# Mutations in a minibinder against a DUF1871 family protein

The target is a DUF1871 family protein from Desertihabitans.

Target sequence: MVRISATPPGRGPAQQIVRAGLQRWDPIGSIRAGGPADEYDDLVEPVLETAASGAGAETLGSALRQVLRSDYGLSRPEGECVDVARDVLEGLHAGRHLPPPGTTEPAPEDSGTGFVRG

Starting minibinder sequence: SPIVLPVDDRFVVVIERVNGEFVFEVREKRTGRVYARIAVPVEIVLNSRAYPQYSPKELIREAIRRAREAAQ

Modelled complex:
């Protein structure tokens, strides 16, 4: 259920890693220009959920690129988006926030585009 | 200094904070022609939870939409 009141800020350790990666990337320059610190906060949970489902850097990077197109109308190179995704995934693995490899939760779909929403 | 964002092969968005406003300009790359410009007070943009249609995301989308319409 989508609530009207904001969920607690995405401030768990995993959420903080994702948030920091998105803010470092700052693909629309909003943070650099002095815009809202929460510019990318609506992406934190979808990115974390996609990573937790076992997505690799290419799949997650493609999803980041698609969200820039769908939400902002902007294009960014696929390689940049993959590099950002890799950086975020490396941080999540280093913090032990992802399932171990070989945990057998199979990916339920064969599509890898877009974020899991919902 | 201004932020320059690629939109597509034809357009960029230029974002600048000038005199208490965020300014979003869509320019054609080849000519430099301005196809759209939106300026909004910084305090409104920073309070985008109260004014969701004035978030940077929505302002960028709207500026691009206007530019494409103007280019038709």
């Amino acid at each position: 259920m989508v609530r009207i009141s904001a969920t607690p800020p995405g401030r768990g350790p995993a959420q903080q890693i994702v948030r920091a990666g998105l803010q470092r990337w700052d693909p629309i320059g909003s943070i650099r220009a002095g815009g809202p610190a929460d510019e990318y906060d609506d992406l934190v949970e979808p990115v974390l959920e996609t990573a937790a489902s076992g997505a690799g850097a290419e799949t997650l990077g493609s999803a980041l690129r698609q969200v820039l197109r769908s939400d902002y109308g902007l294009s960014r190179p696929e390689g940049e988006c993959v590099d950002v995704a890799r950086d975020v995934l490396e941080g999540l693995h280093a913090g032990r926030h992802l399932p171990p490899p070989g945990t057998t939760e199979p990916a339920p779909e064969d599509s890898g585009t877009g974020f899991v929403r919902g | 200094s201004p932020i320059v964002l690629p939109v597509d092969d034809r357009f960029v968005v230029v974002i600048e904070r000038v005199n208490g406003e965020f300014v979003f300009e869509v320019r054609e790359k080849r000519t430099g022609r301005v196809y759209a410009r939106i300026a909004v007070p910084v305090e409104i943009v920073l309070n985008s939870r109260a004014y969701p249609q004035y978030s940077p995301k929505e302002l960028i989308r709207e500026a691009i939409r206007r530019a494409r319409e103007a280019a038709q």

All structures and changes in binding described here are computed predictions, not measurements.

1. The binder mutations Ala39→Arg and Pro56→Phe together are predicted to be beneficial. Position 39, in strand 4, makes no lasting contact with either side chain. In helix 2, Pro56 lies against the target's Pro36 and Glu39, whereas Phe56 spreads across its Ile28, Gly29, Ser30 and Ala33. Covering these small and nonpolar residues with a broad ring is a plausible source of the gain, although the mutations are not tested separately. Both enter the parent sequence, the best design so far, against which the next mutant is judged.

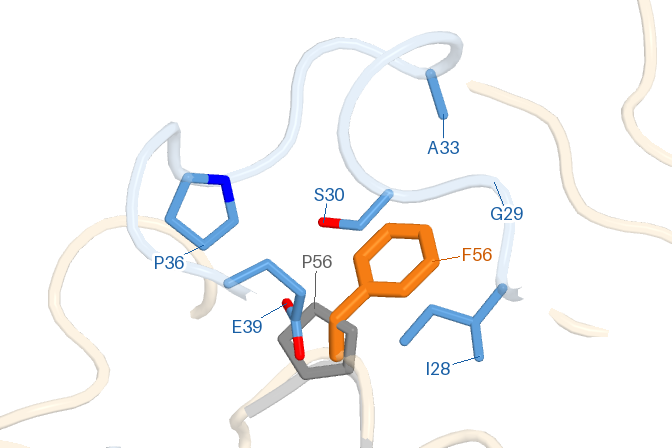
Pro56→Phe beside target Ile28, Gly29, Ser30, Ala33, Pro36 and Glu39, with the old side chain gray, the new one orange and target residues blue. In every panel, a dashed line is a polar contact in that particular model; a bond that most other predictions lack is treated as absent in the text.

2. The mutant with Arg17→Tyr and Arg49→Gln underperforms in silico and is discarded. Arg17, in strand 2, grazes the target's Ala33 and Gly34, and the loop residue Arg49 just reaches its Asp38. Neither replacement keeps a steady contact. The lost contacts are marginal, so the cost may instead come from removing positive charge near an acidic surface.

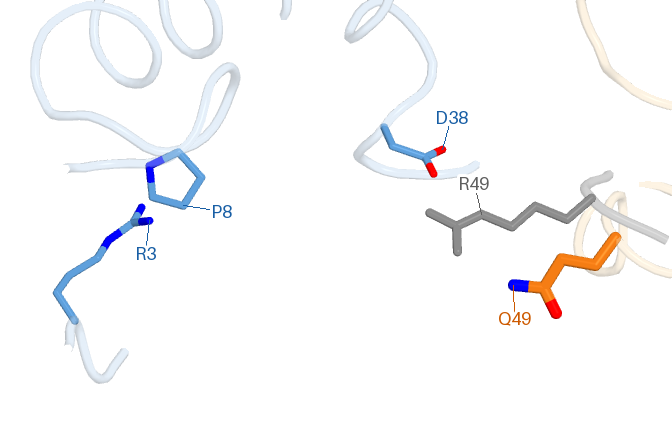
Arg49→Gln, shown with target Arg3, Pro8 and Asp38.

3. With Ile3→Met and Lys57→Gly, the design is expected to be a much weaker binder. In strand 1, Met3 meets the target's Gly29 where Ile3 met its Arg32. In helix 2, glycine removes the side chain that rested on target Tyr72. The binder's Pro6 and Val7 also lose their backbone hydrogen bonds to target Ser75, and its Ile60 leaves target Leu74. These scattered losses cannot be assigned to one mutation, and neither is kept.

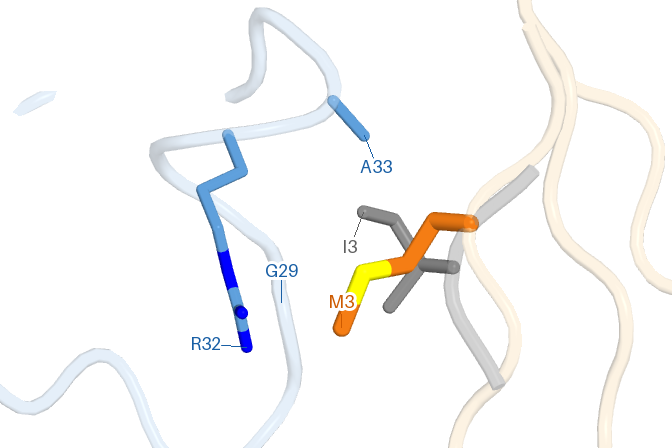
Ile3→Met beside target Gly29, Arg32 and Ala33.

4. Combining Arg49→Phe with Phe56→Val is computed to be unfavorable. Of the target residues under the Phe56 ring, valine retains only Ser30, while Phe49 gives up the arginine's faint contact with target Asp38. A short, branched side chain at 56 probably covers too little surface, though the lost charge at 49 may contribute. The parent sequence stands.

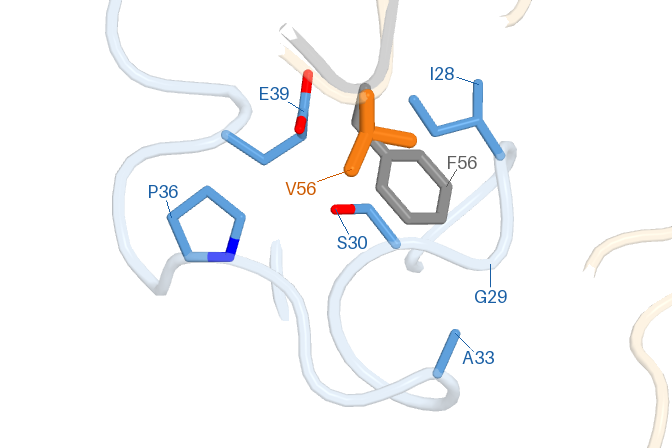
Phe56→Val with target Ile28, Gly29, Ser30, Ala33, Pro36 and Glu39.

5. The pair Phe22→Thr and Phe56→His is predicted to be neutral. Threonine in strand 3 loses the contact that Phe22 made with target Ala33. His56 still covers the target's Ile28, Gly29 and Ser30, and adds hydrogen bonds to the backbone of Ile28 and Ser30. Elsewhere, binder Arg68 gains a hydrogen bond to target Gly73 as binder Pro6 loses its own to target Ser75. Gains and losses may cancel, and the mutant is not adopted.

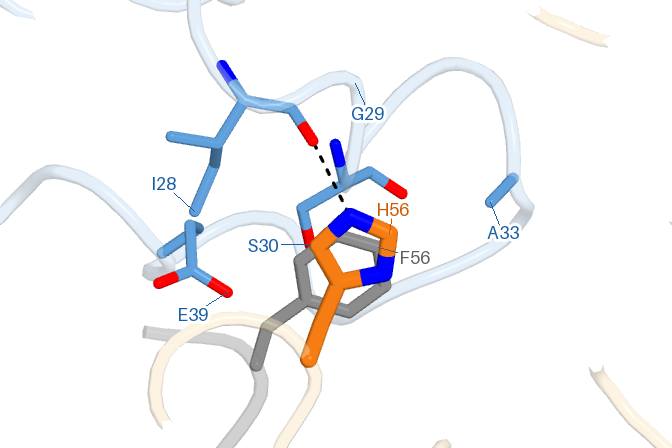
Phe56→His among target Ile28, Gly29, Ser30, Ala33 and Glu39.

6. The single mutant Lys57→Glu is far less likely to bind, by the model, and is dropped. In the parent sequence, Lys57 rests against target Tyr72, near the target's acidic Glu39 and Asp71. The mutant cannot be placed reliably on the target, so its contacts are unknown. Repulsion between the new carboxylate and these acids is a reasonable inference.

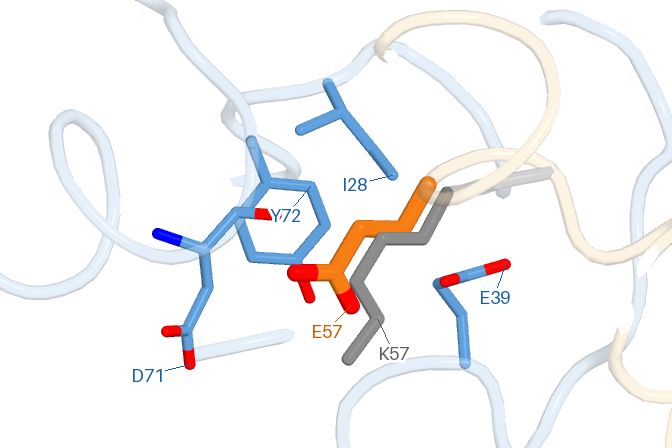
Lys57→Glu laid onto the pose of the parent sequence, with target Ile28, Glu39, Asp71 and Tyr72.

7. The single mutant Ser48→Arg is expected to be a stronger binder. The loop serine has no regular partner on the target. Arginine extends along the target's Pro36, Asp38 and Glu39, hydrogen-bonds to the backbone of Asp38, and forms salt bridges with Asp38 and Asp42. Its long stem and positively charged tip appear well matched to a proline bordered by acids. Binder Lys57 also gains a salt bridge to target Asp71. Arg48 joins the parent sequence.

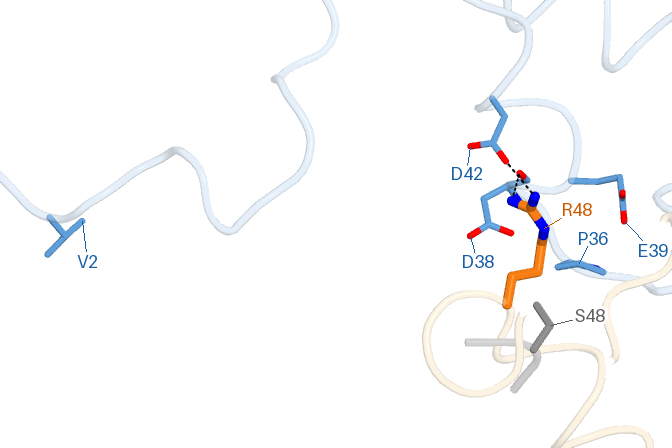
Ser48→Arg with target Val2, Pro36, Asp38, Glu39 and Asp42.

8. Introducing Val7→Ile and Leu46→Tyr is predicted to be deleterious. In helix 1, Tyr46 keeps the leucine's contacts with target Gly35 and Pro36 and adds a hydrogen bond to the backbone of target Gly34. In the loop after strand 1, Ile7 leans on target Leu74, but the backbone bonds from binder positions 6 and 7 to target Ser75 disappear. So does the salt bridge from binder Arg48 to target Asp42. The new contacts seem not to repay the losses, and both mutations are left behind.

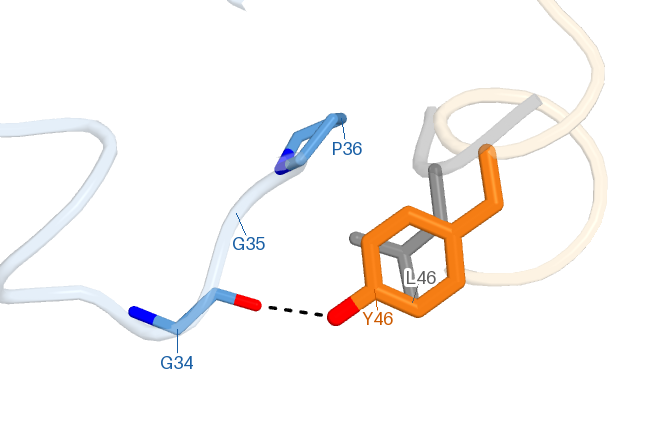
Leu46→Tyr next to target Gly34, Gly35 and Pro36.

9. A mutant bearing Phe56→Tyr and Arg61→Gln, both in helix 2, is less likely to bind, by the model. Tyr56 hydrogen-bonds to the backbone of target Ile28 but no longer covers the target's Ala33, Gly35 and Pro36, as Phe56 now does. Gln61 preserves the arginine's hydrogen bond to the backbone of target Asp71, yet its packing against that residue is lost, along with the salt bridge from binder Lys57. Either reduced nonpolar coverage or reduced positive charge could be responsible. The parent sequence is unchanged.

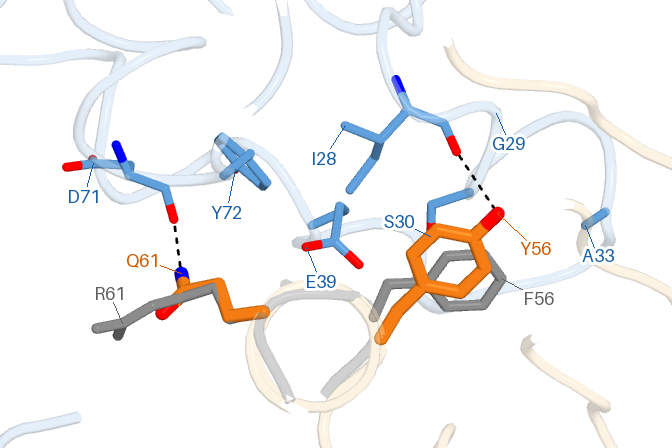
Phe56→Tyr and Arg61→Gln with target Ile28, Gly29, Ser30, Ala33, Glu39, Asp71 and Tyr72.

10. With Leu5→Met and Val13→Ala, the mutant performs on a par with the parent sequence in silico. Met5, in strand 1, maintains the leucine's contacts with target Ile28 and Leu74 and also reaches target Pro27. Ala13, in strand 2, gives up only a glancing contact with target Leu74. One flexible hydrophobic side chain can apparently stand in for another at position 5. Neither mutation is carried forward.

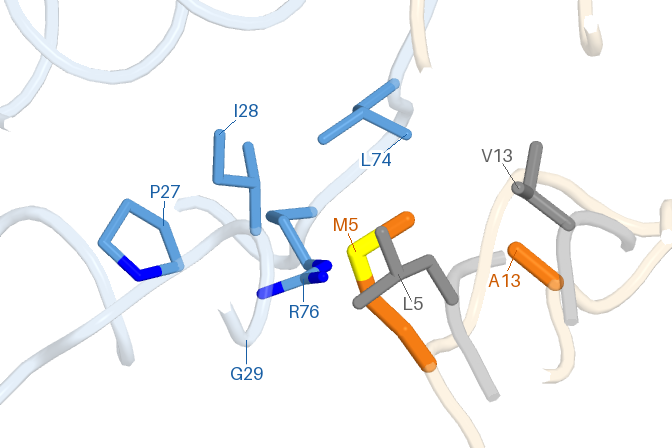
Leu5→Met and Val13→Ala near target Pro27, Ile28, Gly29, Leu74 and Arg76.

11. Leu46→Glu, made alone, is computed to be unfavorable and is not retained. Leucine sits against the target's Gly35 and Pro36, whereas glutamate only skims its Gly34 and Pro36. This stretch of target loop has no positive side chain to pair with a carboxylate. The loss of nonpolar packing is the likely cause, perhaps compounded by added negative charge near the target's acids.

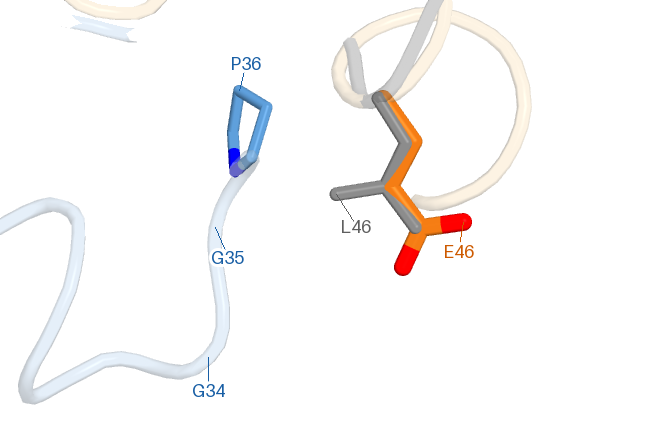
Leu46→Glu beside target Gly34, Gly35 and Pro36.

12. Val7→Asn together with Arg48→Phe is predicted to be strongly deleterious. Phe48 lies along the same target residues as arginine, namely Pro36, Asp38 and Glu39, but forms neither the salt bridges nor the hydrogen bond. Asn7 touches target Leu74, and the backbone bonds from binder positions 6 and 7 to target Ser75 are lost. The result suggests that bulk alone is insufficient at 48, although the changes around position 7 may share the blame. The mutant is discarded.

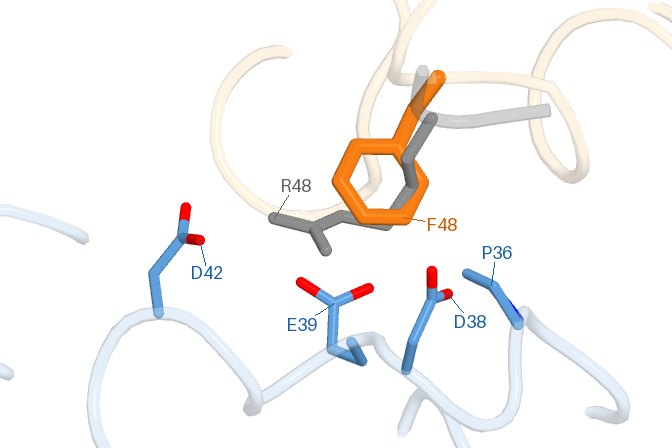
Arg48→Phe with target Pro36, Asp38, Glu39 and Asp42.

13. The mutant combining Val45→Pro and Lys57→Gly is expected to bind about as well as the parent sequence, which stays in place. Position 45, in helix 1, only brushes target Pro36 with either residue. Gly57 forfeits the salt bridge to target Asp71 and close contact with target Tyr72, so the contacts do not explain the lack of a penalty. Mutant 3 carried the same glycine and fared much worse. The accompanying mutations differ, and Arg48 may now make the lysine less necessary.

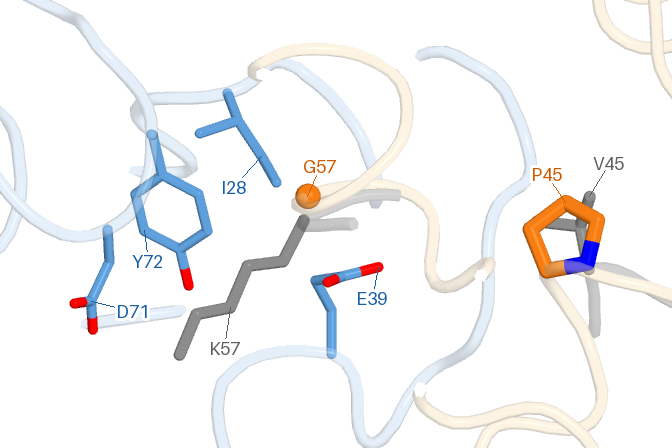
Lys57→Gly and Val45→Pro, shown with target Ile28, Glu39, Asp71 and Tyr72.

14. Val7→Leu with Phe56→Trp is computed to be neither favorable nor unfavorable. The larger ring keeps the contacts of Phe56, extends to the target's Gly29 and Glu39, and hydrogen-bonds to the backbone of its Ile28. Meanwhile, Leu7 makes only faint contacts, the backbone bonds to target Ser75 vanish, and binder Lys57 loses its salt bridge to target Asp71. Tryptophan seems to fit, with any benefit possibly offset elsewhere. The pair is not adopted.

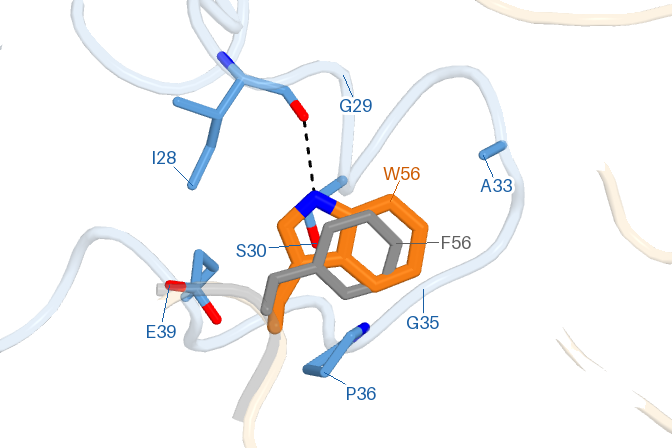
Phe56→Trp among target Ile28, Gly29, Ser30, Ala33, Gly35, Pro36 and Glu39.

15. Carrying Pro6→Ser and Glu62→Arg, the next mutant outperforms the parent sequence in silico. Ser6, in strand 1, makes the same main-chain hydrogen bond to target Ser75 as proline did, and position 62 in helix 2 has no persistent contact before or after. Binder Ile60 gains contact with target Tyr72, while binder Val7 loses its bond to target Ser75. These shifts do not clearly explain the gain, though replacing an acid with a base may improve long-range attraction. Both mutations pass into the parent sequence.

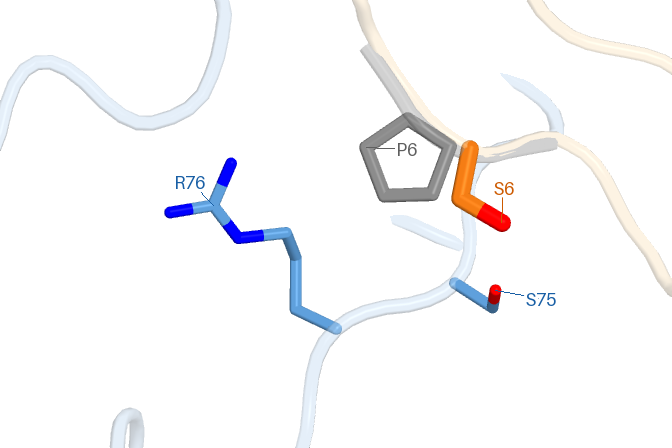
Pro6→Ser alongside target Ser75 and Arg76.

16. Val45→Ile and Glu69→Arg leave the design about as likely to bind, by the model, and are not kept. Isoleucine firms up the light contact with target Pro36, while position 69 in helix 2 remains without a steady partner. Binder Arg17 gains a hydrogen bond to the backbone of target Ala33, but the binder's Ile3, Arg48 and Phe56 each lose some packing. Added positive charge evidently does not guarantee a predicted gain.

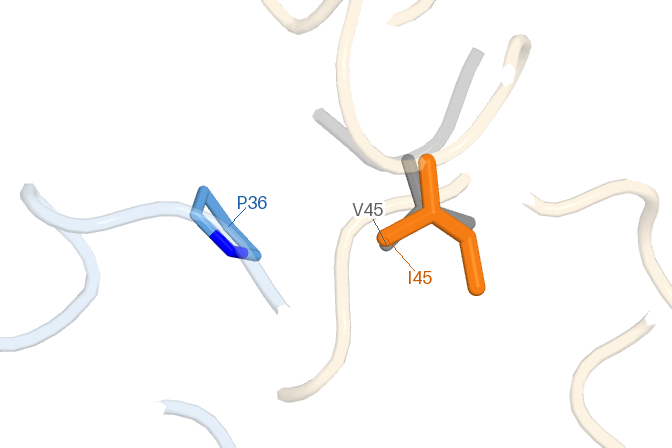
Val45→Ile next to target Pro36.

17. The lone mutation Gln53→Glu is predicted to be neutral. This loop position engages the target with neither side chain, which probably explains why an acid is tolerated here but not at binder positions 46 or 57. The parent sequence keeps Gln53.

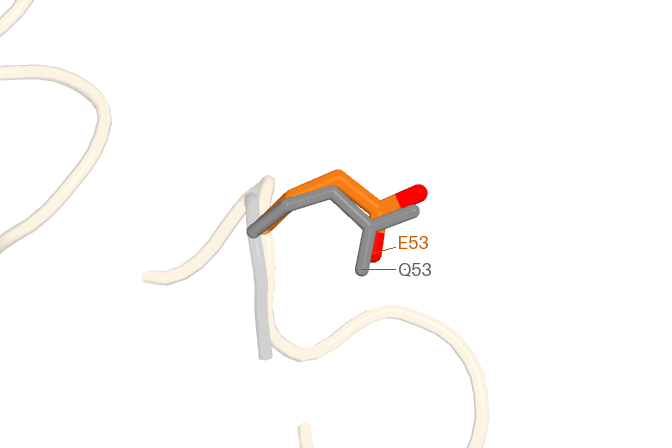
Gln53→Glu, with no target residue near enough to be drawn.

The best design overall is mutant 15, which carries Pro6→Ser, Ala39→Arg, Ser48→Arg, Pro56→Phe and Glu62→Arg. It is expected to be a much stronger binder than the starting design, and its interface is predicted with confidence.

Final sequence: SPIVLSVDDRFVVVIERVNGEFVFEVREKRTGRVYARIRVPVEIVLNRRAYPQYSFKELIRRAIRRAREAAQ

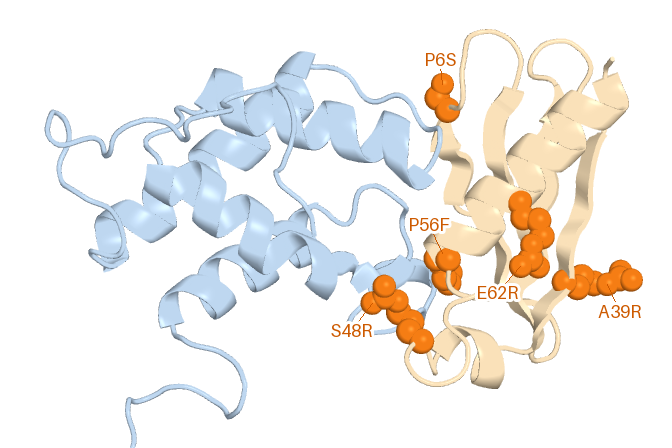
The whole final complex, with the target pale blue, the binder pale orange and side chains that differ from the start as orange spheres.

Against this target, the predictions favor a nonpolar binding face bordered by positive charge. The clearest preference is for arginine at binder position 48, reaching the acidic patch around target Asp38; this is the only gain traced to a single mutation. Position 56 appears to suit a ring covering the target loop from Ile28 to Pro36. Phenylalanine is retained there, histidine and tryptophan occur in neutral pairs, and valine and tyrosine occur in unfavorable ones.

Around these, binder Leu46 covers target Gly35 and Pro36, while the binder's Leu5 and Ile60 supply hydrophobic contact with target Ile28 and Leu74. The binder's Lys57 and Arg61 lay long, basic side chains against target Asp71 and Tyr72, although the lysine is dispensable in one background. The backbone of binder position 6 pairs with that of target Ser75.

The predictions argue against glutamate at binder positions 46 and 57. Less directly, they argue against removing the arginines at 48, 49 and 61, since every paired mutant that does so fares worse. Extra hydrogen bonds to the target's loop backbone bring no predicted gain in the mutants that also surrender existing packing or pairing with target Ser75.